The target is a small UPF0033 domain-containing protein from Alphaproteobacteria. The site takes in its N-terminal segment, a nearby loop and one face of a helix, mixing hydrophobic side chains with exposed backbone and a few charges. The binder is a 121-residue nanobody, numbered sequentially rather than by an antibody scheme. All structures and changes in binding here are predicted, not measured.

Target sequence: MLGYPSKLDAEQLDLDLKGLKCPITILQTKKVLREMNVGELVKVQATDPATVRDFKLLCKTGGHKLLSSSDLDGVFTFVIKKGE

Starting nanobody: QVQLQESGGGLEQPGGSLRLSCATSGVNIIILTMGWYRQAPGKQRELVATFRYNGRAAYADFVEGRFTISRDNAKNTVYLQMNGLRPEDTAVYYCHAEVVDLSTQKLYNYWGQGTQVTVSS

Predicted starting complex, target first:
């Protein structure tokens, strides 16, 4: 199973972090965001409950926009817009 | 235990082609990124091609569009298609992976044993 995002020509990436736990979830998401252009989107999936609070904080401190956050049967899905 | 196994090396003529493969074995792991490096005699190991964290391929300048990295996620395998081979491409080619062991949640770097590519002069 590969944990890096599926690359598309569109503005949205997919990042699968299911099975990973803090701090790898935060670190991997930061690495992906650093390589993104401003305004691009990444859809992140995770199973570590800490990601709900951690990704809110990551986006606030990093200047990114958390556009959505959902939970379906222990799989959390986040959509993050790369900020400045 | 994670193991990376390269294959596809060999002897080629200038202008020829080879396709390298790197298969990853292991259980309860997540591969974060994979790439290809090479080492010629008397030189330091250098990057050839890699998938970056955003999933985009990146290449060393000397590749000059001749090599293409690709992957088959179902097989946990990464490939390097090498076209337009030159004598200066002669080296041992190594696969590298950044891998998380899910049982420990620790990140490890793994290297294959290498596959020899030789391009006659």
């Amino acid at each position: 199973m590969l944990g890096y995002p599926s690359k598309l020509d569109a503005e949205q990436l997919d990042l699968d972090l299911k099975g990973l736990k803090c701090p790898i979830t935060i670190l991997q998401t930061k690495k992906v965001l650093r390589e993104m252009n401003v305004g691009e989107l990444v859809k992140v999936q995770a199973t570590d409950p800490a990601t709900v609070r951690d990704f809110k904080l990551l986006c606030k401190t990093g200047g990114h926009k958390l556009l959505s956050s959902s939970d379906l049967d222990g799989v959390f899905t986040f959509v993050i817009k790369k900020g400045e | 235990q994670v193991q990376l196994q390269e294959s596809g090396g060999g002897l080629e003529q200038p202008g020829g082609s080879l396709r390298l493969s790197c298969a990853t074995s292991g259980v309860n792991i997540i591969i974060l990124t994979m790439g290809w490096y090479r080492q010629a005699p008397g030189k330091q190991r250098e990057l050839v091609a890699t998938f970056r964290y955003n999933g985009r391929a990146a290449y060393a300048d000397f590749v000059e569009g001749r090599f293409t990295i690709s992957r088959d996620n179902a097989k946990n395998t990464v490939y390097l298609q090498m076209n337009g081979l030159r004598p200066e491409d002669t080296a041992v080619y190594y696969c590298h992976a950044e891998v998380v062991d899910l049982s420990t949640q620790k990140l490890y770097n793994y290297w294959g044993q290498g596959t020899q590519v030789t391009v006659s002069s």

At the outset, the binder's CDR1 lies against target Met1, Leu2, Gly3, Leu20 and Gln28. CDR2 meets the helix at Lys31 and Glu35, CDR3 covers Gly19 to Lys21 and Ile24, and framework residues help hold the target's N-terminus.

## Step 1: Leu32Ile

In the presence of Leu32Ile, predicted binding appears greatly diminished. Binder Leu32 in CDR1 packs against target Gln28, and with isoleucine the nanobody cannot be placed reliably. The two side chains are the same size, but isoleucine branches nearer the backbone, which may fit poorly among these particular neighbors. We keep the starting design as the working design.

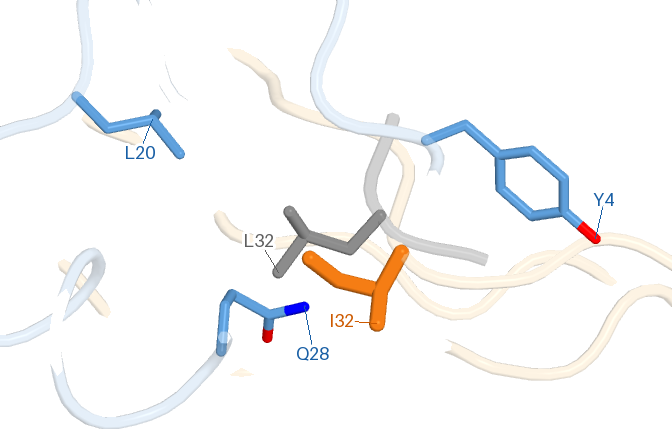
Leu32Ile near target Tyr4, Leu20 and Gln28, with the old side chain gray, the new one orange and target residues blue. Each close-up shows one of several predicted models, with close polar atoms joined by dashes; the description keeps to bonds found in a majority of the models.

## Step 2: Tyr53Arg/Asn54His/Gly55Glu

With Tyr53Arg/Asn54His/Gly55Glu, the model suggests the binder may well bind far less avidly. Binder Tyr53 lies against target Lys31 and Glu35, both it and Asn54 hydrogen-bond with Glu35, and Gly55 just grazes target Pro5. The variant has no dependable pose. Rewriting this CDR2 turn plausibly loosens the hold on the helix, though we cannot apportion blame among three mutations.

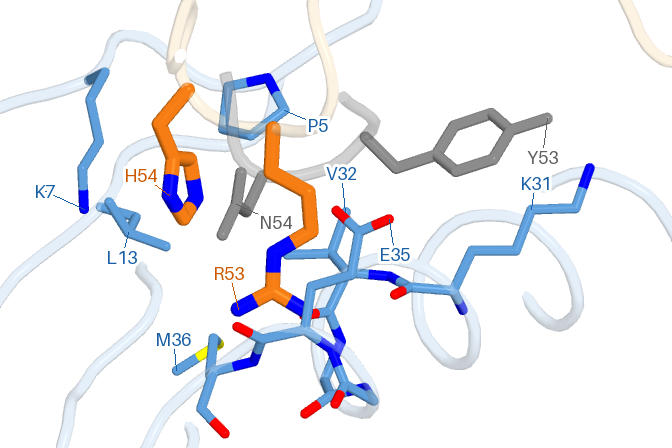
Tyr53Arg and Asn54His, overlaid on the earlier pose, near target Lys31, Val32 and Glu35.

## Step 3: Gly55Tyr

Swapping in Gly55Tyr is predicted to leave the nanobody a weaker binder. Glycine makes only a glancing contact with target Pro5, and the tyrosine variant settles into no clear position. Glycine can adopt backbone angles that other residues resist, so its value may lie in shaping the turn.

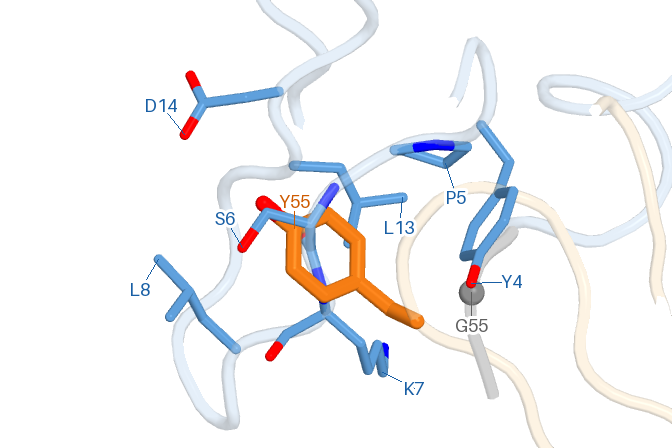
Gly55Tyr, overlaid on the earlier pose, near target Pro5, Lys7 and Leu13.

## Step 4: Ile30Arg/Leu32Ile/Val100Tyr

Per the model, binding after Ile30Arg/Leu32Ile/Val100Tyr moves sharply downward. Binder Ile30 and Val100 both rest on target Leu20, with Val100 also reaching Ile24 and Leu32 meeting Gln28. The variant's placement is uncertain. A charge and a bulky ring could both disturb this hydrophobic patch, but Leu32Ile is already costly alone in this background.

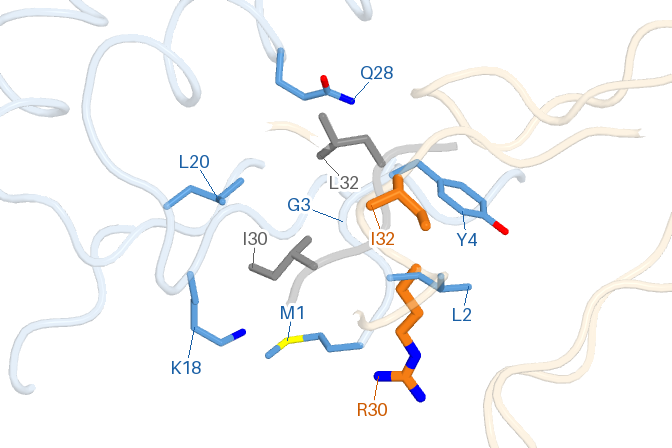
Ile30Arg and Leu32Ile, overlaid on the earlier pose, near target Gly3, Leu20 and Gln28.

## Step 5: Gly55Glu

Consider Gly55Glu, which is predicted to worsen binding greatly. The light touch on target Pro5 gives way to a complex the model cannot resolve. This mutation alone could account for step 2. As with tyrosine, I suspect the loss of glycine's flexibility, perhaps compounded here by the charge.

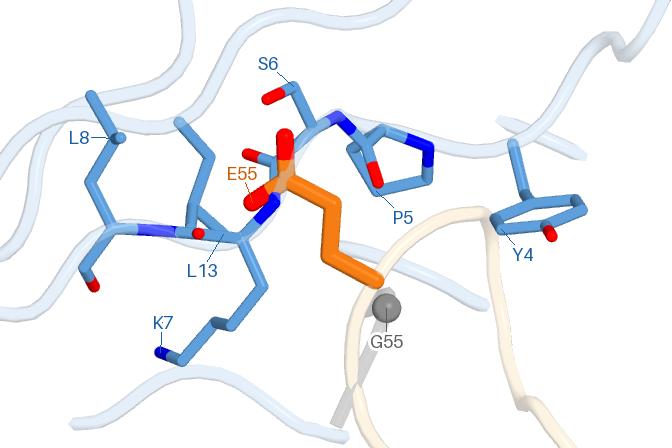
Gly55Glu, overlaid on the earlier pose, near target Pro5, Ser6 and Lys7.

## Step 6: Gln105Arg

In the presence of Gln105Arg, modelled binding appears much diminished. Binder Gln105 in CDR3 hydrogen-bonds to the backbone of target Gly19 and Lys21 and packs against Leu20 and Lys21. No trustworthy pose emerges with arginine. Glutamine's amide can both donate and accept hydrogen bonds, whereas arginine only donates and would bring positive charge beside a lysine.

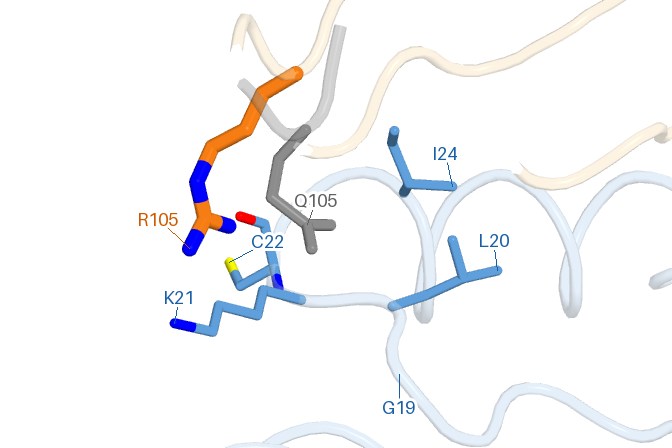
Gln105Arg, overlaid on the earlier pose, near target Gly19, Leu20 and Lys21.

## Step 7: Phe51Trp

With Phe51Trp, the binder may well bind far less avidly, according to the prediction. Binder Phe51, at the base of CDR2, only brushes target Tyr4, and the tryptophan variant is not docked with any certainty. So small a contact hardly explains the loss; the larger ring may disturb the nanobody's own packing.

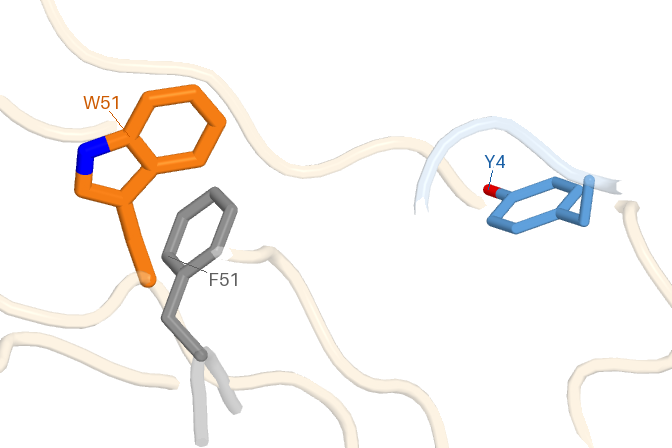
Phe51Trp beside target Tyr4.

## Step 8: Ile31Val

Swapping in Ile31Val should, by the model, leave the nanobody a stronger binder. Binder Ile31 makes backbone-to-backbone hydrogen bonds with target Met1 and Gly3 and packs on Leu2. Valine, one carbon shorter, only skims Met1, Gly3 and Tyr4, so the contacts do not explain the gain. Ile31Val enters the working design.

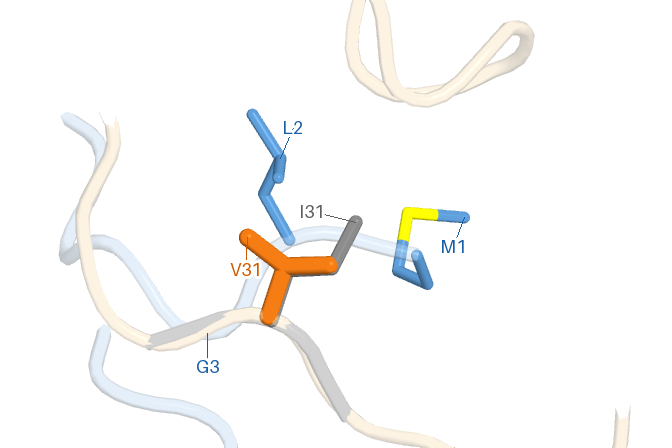
Ile31Val beside target Met1, Leu2 and Gly3.

## Step 9: Val100Ile

Per the model, binding after Val100Ile falls steeply relative to the new working design. Binder Val100 in CDR3 sits against target Leu20 and Ile24, and isoleucine leaves the pose undetermined. Since the chemistry is nearly identical, I infer a snug fit with little room for even one more carbon.

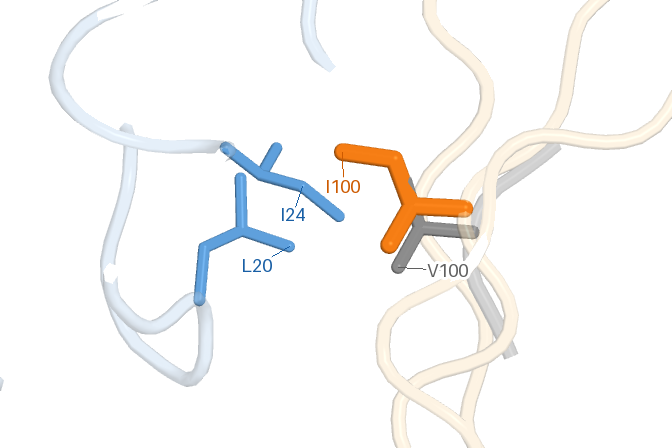
Val100Ile, overlaid on the earlier pose, near target Leu20 and Ile24.

## Step 10: Phe51Tyr

Consider Phe51Tyr, which is expected to worsen binding considerably. In the working design, binder Phe51 now packs against target Tyr4. With tyrosine, the nanobody takes a different pose and this residue has no consistent partner on the target. Together with the tryptophan result, that suggests a space that fits a phenyl ring and little more.

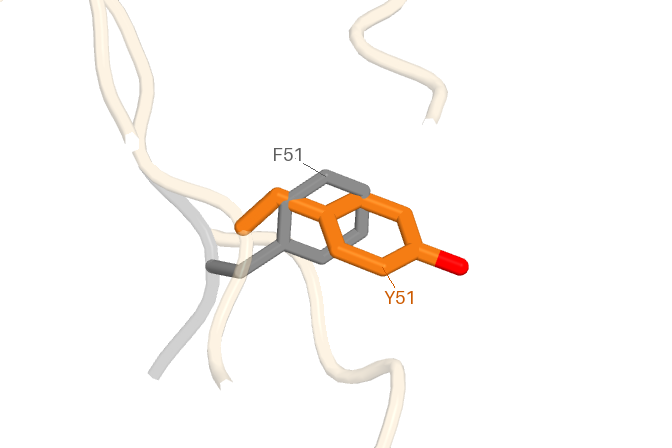
Phe51Tyr, with the old binder overlaid on the new pose and no target residue close enough to draw.

## Step 11: Tyr53Phe

In the presence of Tyr53Phe, computed binding appears diminished. Phenylalanine keeps the packing on target Lys31, Val32 and Glu35, along with the hydrogen bond from its backbone to Glu35. Next door, however, binder Asn54 loses its bond to the Glu35 backbone. The tyrosine hydroxyl may help indirectly, by positioning the turn.

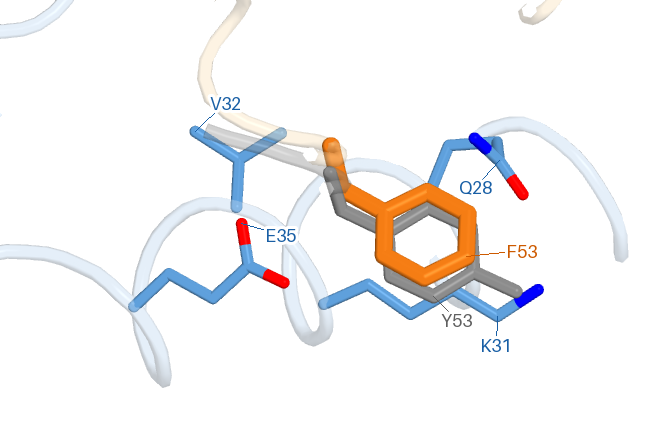
Tyr53Phe beside target Gln28, Lys31, Val32 and Glu35.

## Step 12: Gly55Trp

With Gly55Trp, the prediction is that the binder may well bind less avidly. Glycine's slight contact with target Pro5 disappears, and the indole finds nothing lasting in its place. Tyrosine, glutamate and tryptophan all trail glycine, consistent with a turn that prefers no side chain here.

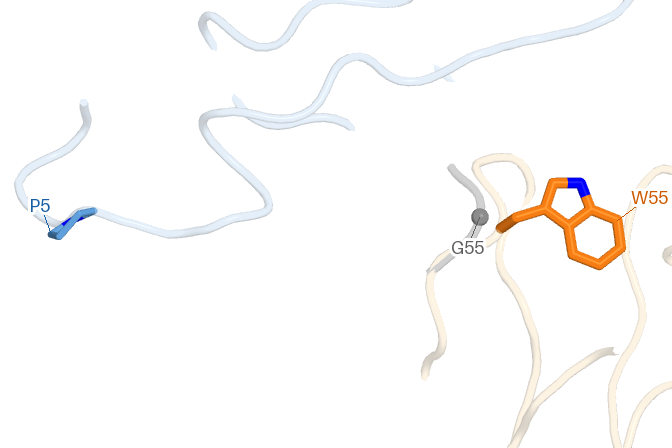
Gly55Trp near target Pro5.

## Step 13: Arg56Val

Swapping in Arg56Val is expected to leave the nanobody a much weaker binder. Binder Arg56 in CDR2 lies at the rim, scarcely meeting target Lys7, yet the valine variant lacks a credible pose. That contact does not account for the result, although a long polar side chain may simply suit this edge better.

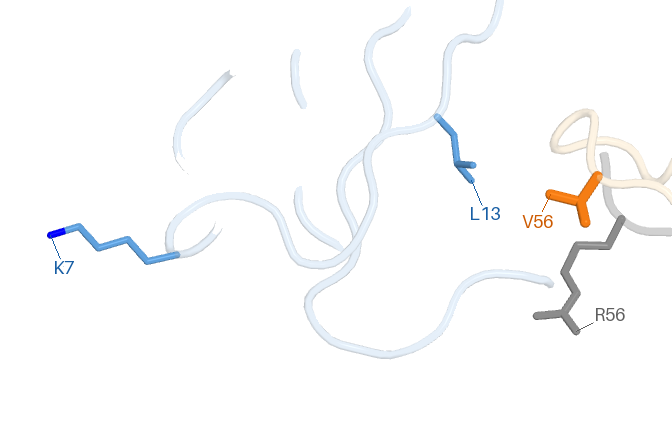
Arg56Val near target Lys7 and Leu13.

## Step 14: Asn54Ser

Per the model, binding after Asn54Ser moves upward. Both residues pack on target Glu35 and hydrogen-bond to it through their own backbone. Asparagine also bonds to the Glu35 backbone, whereas serine bonds to its side chain. A short hydroxyl is a good partner for a carboxylate, which may outweigh the loss of binder Tyr53's packing on target Val32. The working design now carries Ile31Val/Asn54Ser.

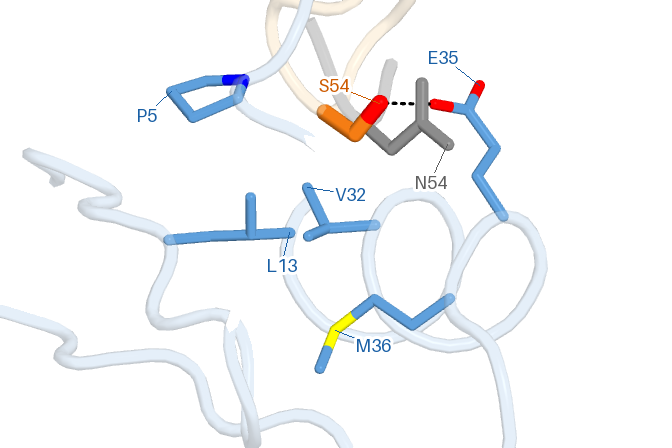
Asn54Ser near target Val32, Glu35 and Met36.

## Step 15: Leu32Val

Consider Leu32Val, which the model expects to worsen binding severely. Leucine packs on target Gln28, while valine leaves the complex poorly defined. This echoes step 1: with the rest of CDR1 nearly unchanged, a shorter or earlier-branching side chain seems unable to stand in for leucine.

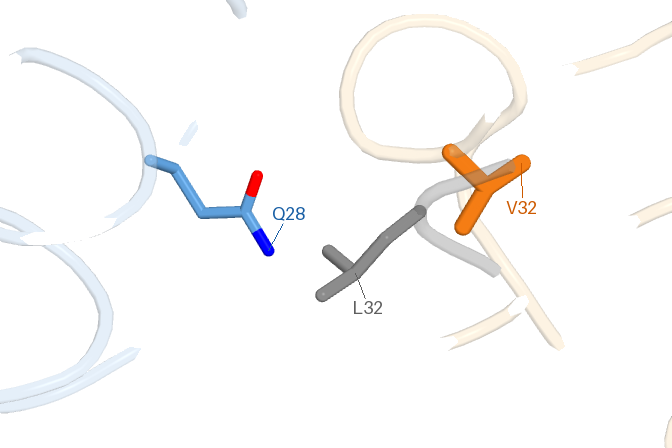
Leu32Val beside target Gln28.

## Step 16: Ile30Leu/Leu32Tyr/Lys106Ala

In the presence of Ile30Leu/Leu32Tyr/Lys106Ala, predicted binding appears strongly diminished. Binder Leu30 keeps target Leu20 and adds Met1 and Gly3, and Tyr32 still meets Gln28. But Ala106 gives up lysine's faint contact with target Ile24, binder Val100 comes off Leu20, and binder Leu102 comes off Gly19. The gain in CDR1 seems to be outweighed by a looser CDR3, though no single mutation can be blamed.

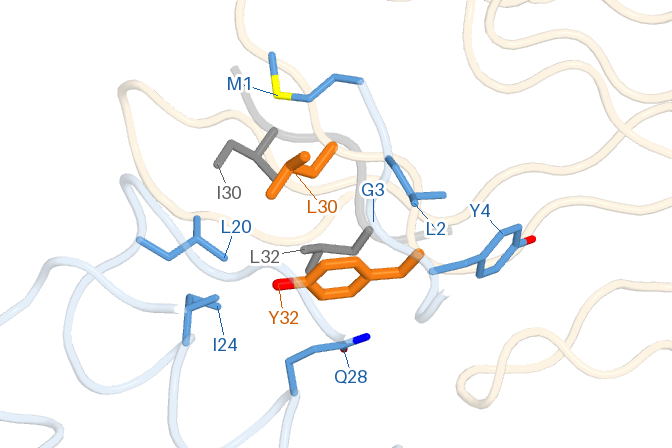
Ile30Leu and Leu32Tyr near target Met1, Gly3, Leu20 and Gln28.

## Step 17: Gln105Val

With Gln105Val, the modelled binder may well bind much less avidly. Valine's side chain cannot reproduce glutamine's hydrogen bonds to the backbone of target Gly19 and Lys21, and no convincing pose is found. With arginine also disfavored, this loop seems to call for glutamine's particular reach and neutral amide.

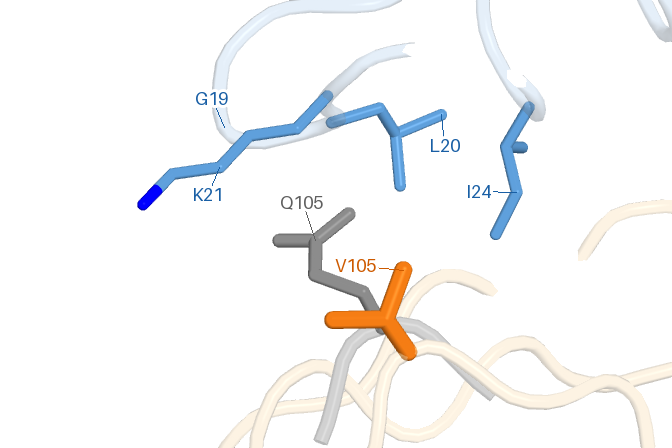
Gln105Val, overlaid on the earlier pose, near target Gly19, Leu20, Lys21 and Ile24.

## Step 18: Ile30Tyr/Leu32Ile/Thr33Ser

Swapping in Ile30Tyr/Leu32Ile/Thr33Ser is predicted to leave the nanobody a far stronger binder. Where Ile30 packed only on target Leu20, Tyr30 also covers Met1, Gly3 and Leu17 and hydrogen-bonds to the Asp16 backbone. Ile32 keeps the contact with Gln28, and Ser33 packs on target Tyr4, where threonine had no regular contact.

The pose shifts. Binder Met34 now packs on target Leu2 and bonds through its backbone to Tyr4, and binder Phe51 regains its packing on Tyr4. Two salt bridges present in the preceding design are lost, binder Arg52 with target Glu35 and binder Arg56 with target Glu40. A fuller grip on the N-terminal segment seems to more than repay them.

Leu32Ile, so costly alone, is accommodated here, perhaps because its neighbors and the pose have changed. Tyr30 is the tempting explanation for the gain, but nothing isolates it. All three mutations join the working design.

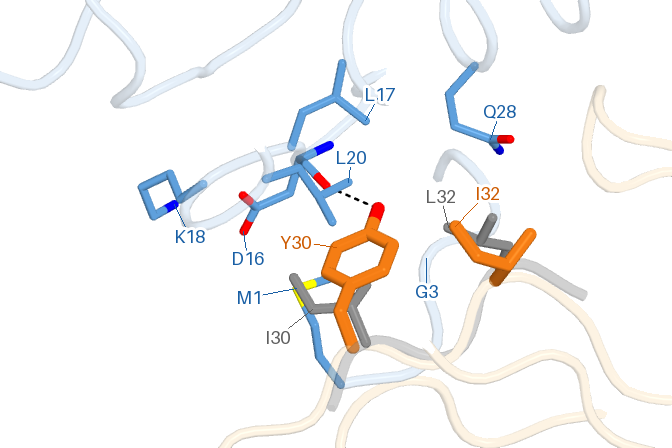
Ile30Tyr and Leu32Ile near target Met1, Gly3, Asp16, Leu17, Leu20 and Gln28.

## Step 19: Tyr30Trp/Arg52Gln/Leu102Gln

Per the model, binding after Tyr30Trp/Arg52Gln/Leu102Gln drops a long way. Trp30 rests on target Gly19 and Leu20, giving up Met1, Gly3, Leu17 and the bond to Asp16. Gln102 only grazes Gly19, where leucine packed on both Gly19 and Leu20. Binder Val31 loses its backbone bond with target Met1, and binder Ser33 and Met34 lose their packing on Tyr4 and Leu2.

In return, Gln52 packs on target Glu35, which arginine hardly reached, and binder Arg56 bonds to the Glu35 backbone and recovers its salt bridge with Glu40. This roughly reverses the trade in step 18, again suggesting that the N-terminal grip matters more. The mutations are not kept.

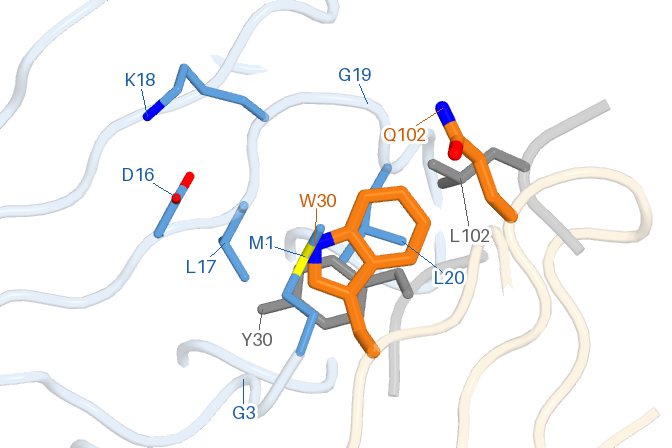
Tyr30Trp and Leu102Gln near target Met1, Asp16, Leu17, Gly19 and Leu20.

## What the target wants

The best design is that of step 18, carrying Ile30Tyr/Ile31Val/Leu32Ile/Thr33Ser/Asn54Ser. It is predicted to bind far better than the starting nanobody, with a confidently modelled interface.

Final nanobody: QVQLQESGGGLEQPGGSLRLSCATSGVNIYVISMGWYRQAPGKQRELVATFRYSGRAAYADFVEGRFTISRDNAKNTVYLQMNGLRPEDTAVYYCHAEVVDLSTQKLYNYWGQGTQVTVSS

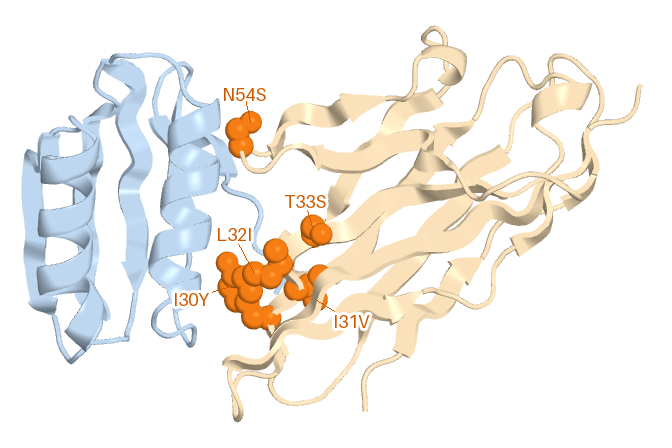
The final complex, with the target pale blue, the binder pale orange and the side chains that differ from the start as orange spheres.

The predictions favor a binder that holds the target's N-terminal segment by both backbone and side chains. In the final design, binder Val31 bonds to the backbone of target Met1 and Gly3, while Ser33, Met34 and Phe51 pack around Leu2 and Tyr4, supported by framework Arg71, Asn73 and Asn76. Binder Tyr30 spans from this segment to target Leu20, offering a ring for packing and a hydroxyl for the Asp16 backbone. Against target Gln28, position 32 favors leucine in the original CDR1 and accepts isoleucine in the remodelled one.

On the target's loop and Ile24, the predictions favor compact hydrophobic side chains at binder Val100 and Leu102, with the neutral amide of Gln105 bonding to the backbone. At target Lys31 and Glu35, they favor binder Tyr53 with its hydroxyl and a small hydrogen-bond donor at Ser54, followed by Gly55 and Arg56.

They argue against extra bulk at binder positions 51 and 100, large or charged residues at 55, replacing Arg56 or Gln105, and gaining salt bridges at the rim at the expense of packing on the target's N-terminus and Leu20.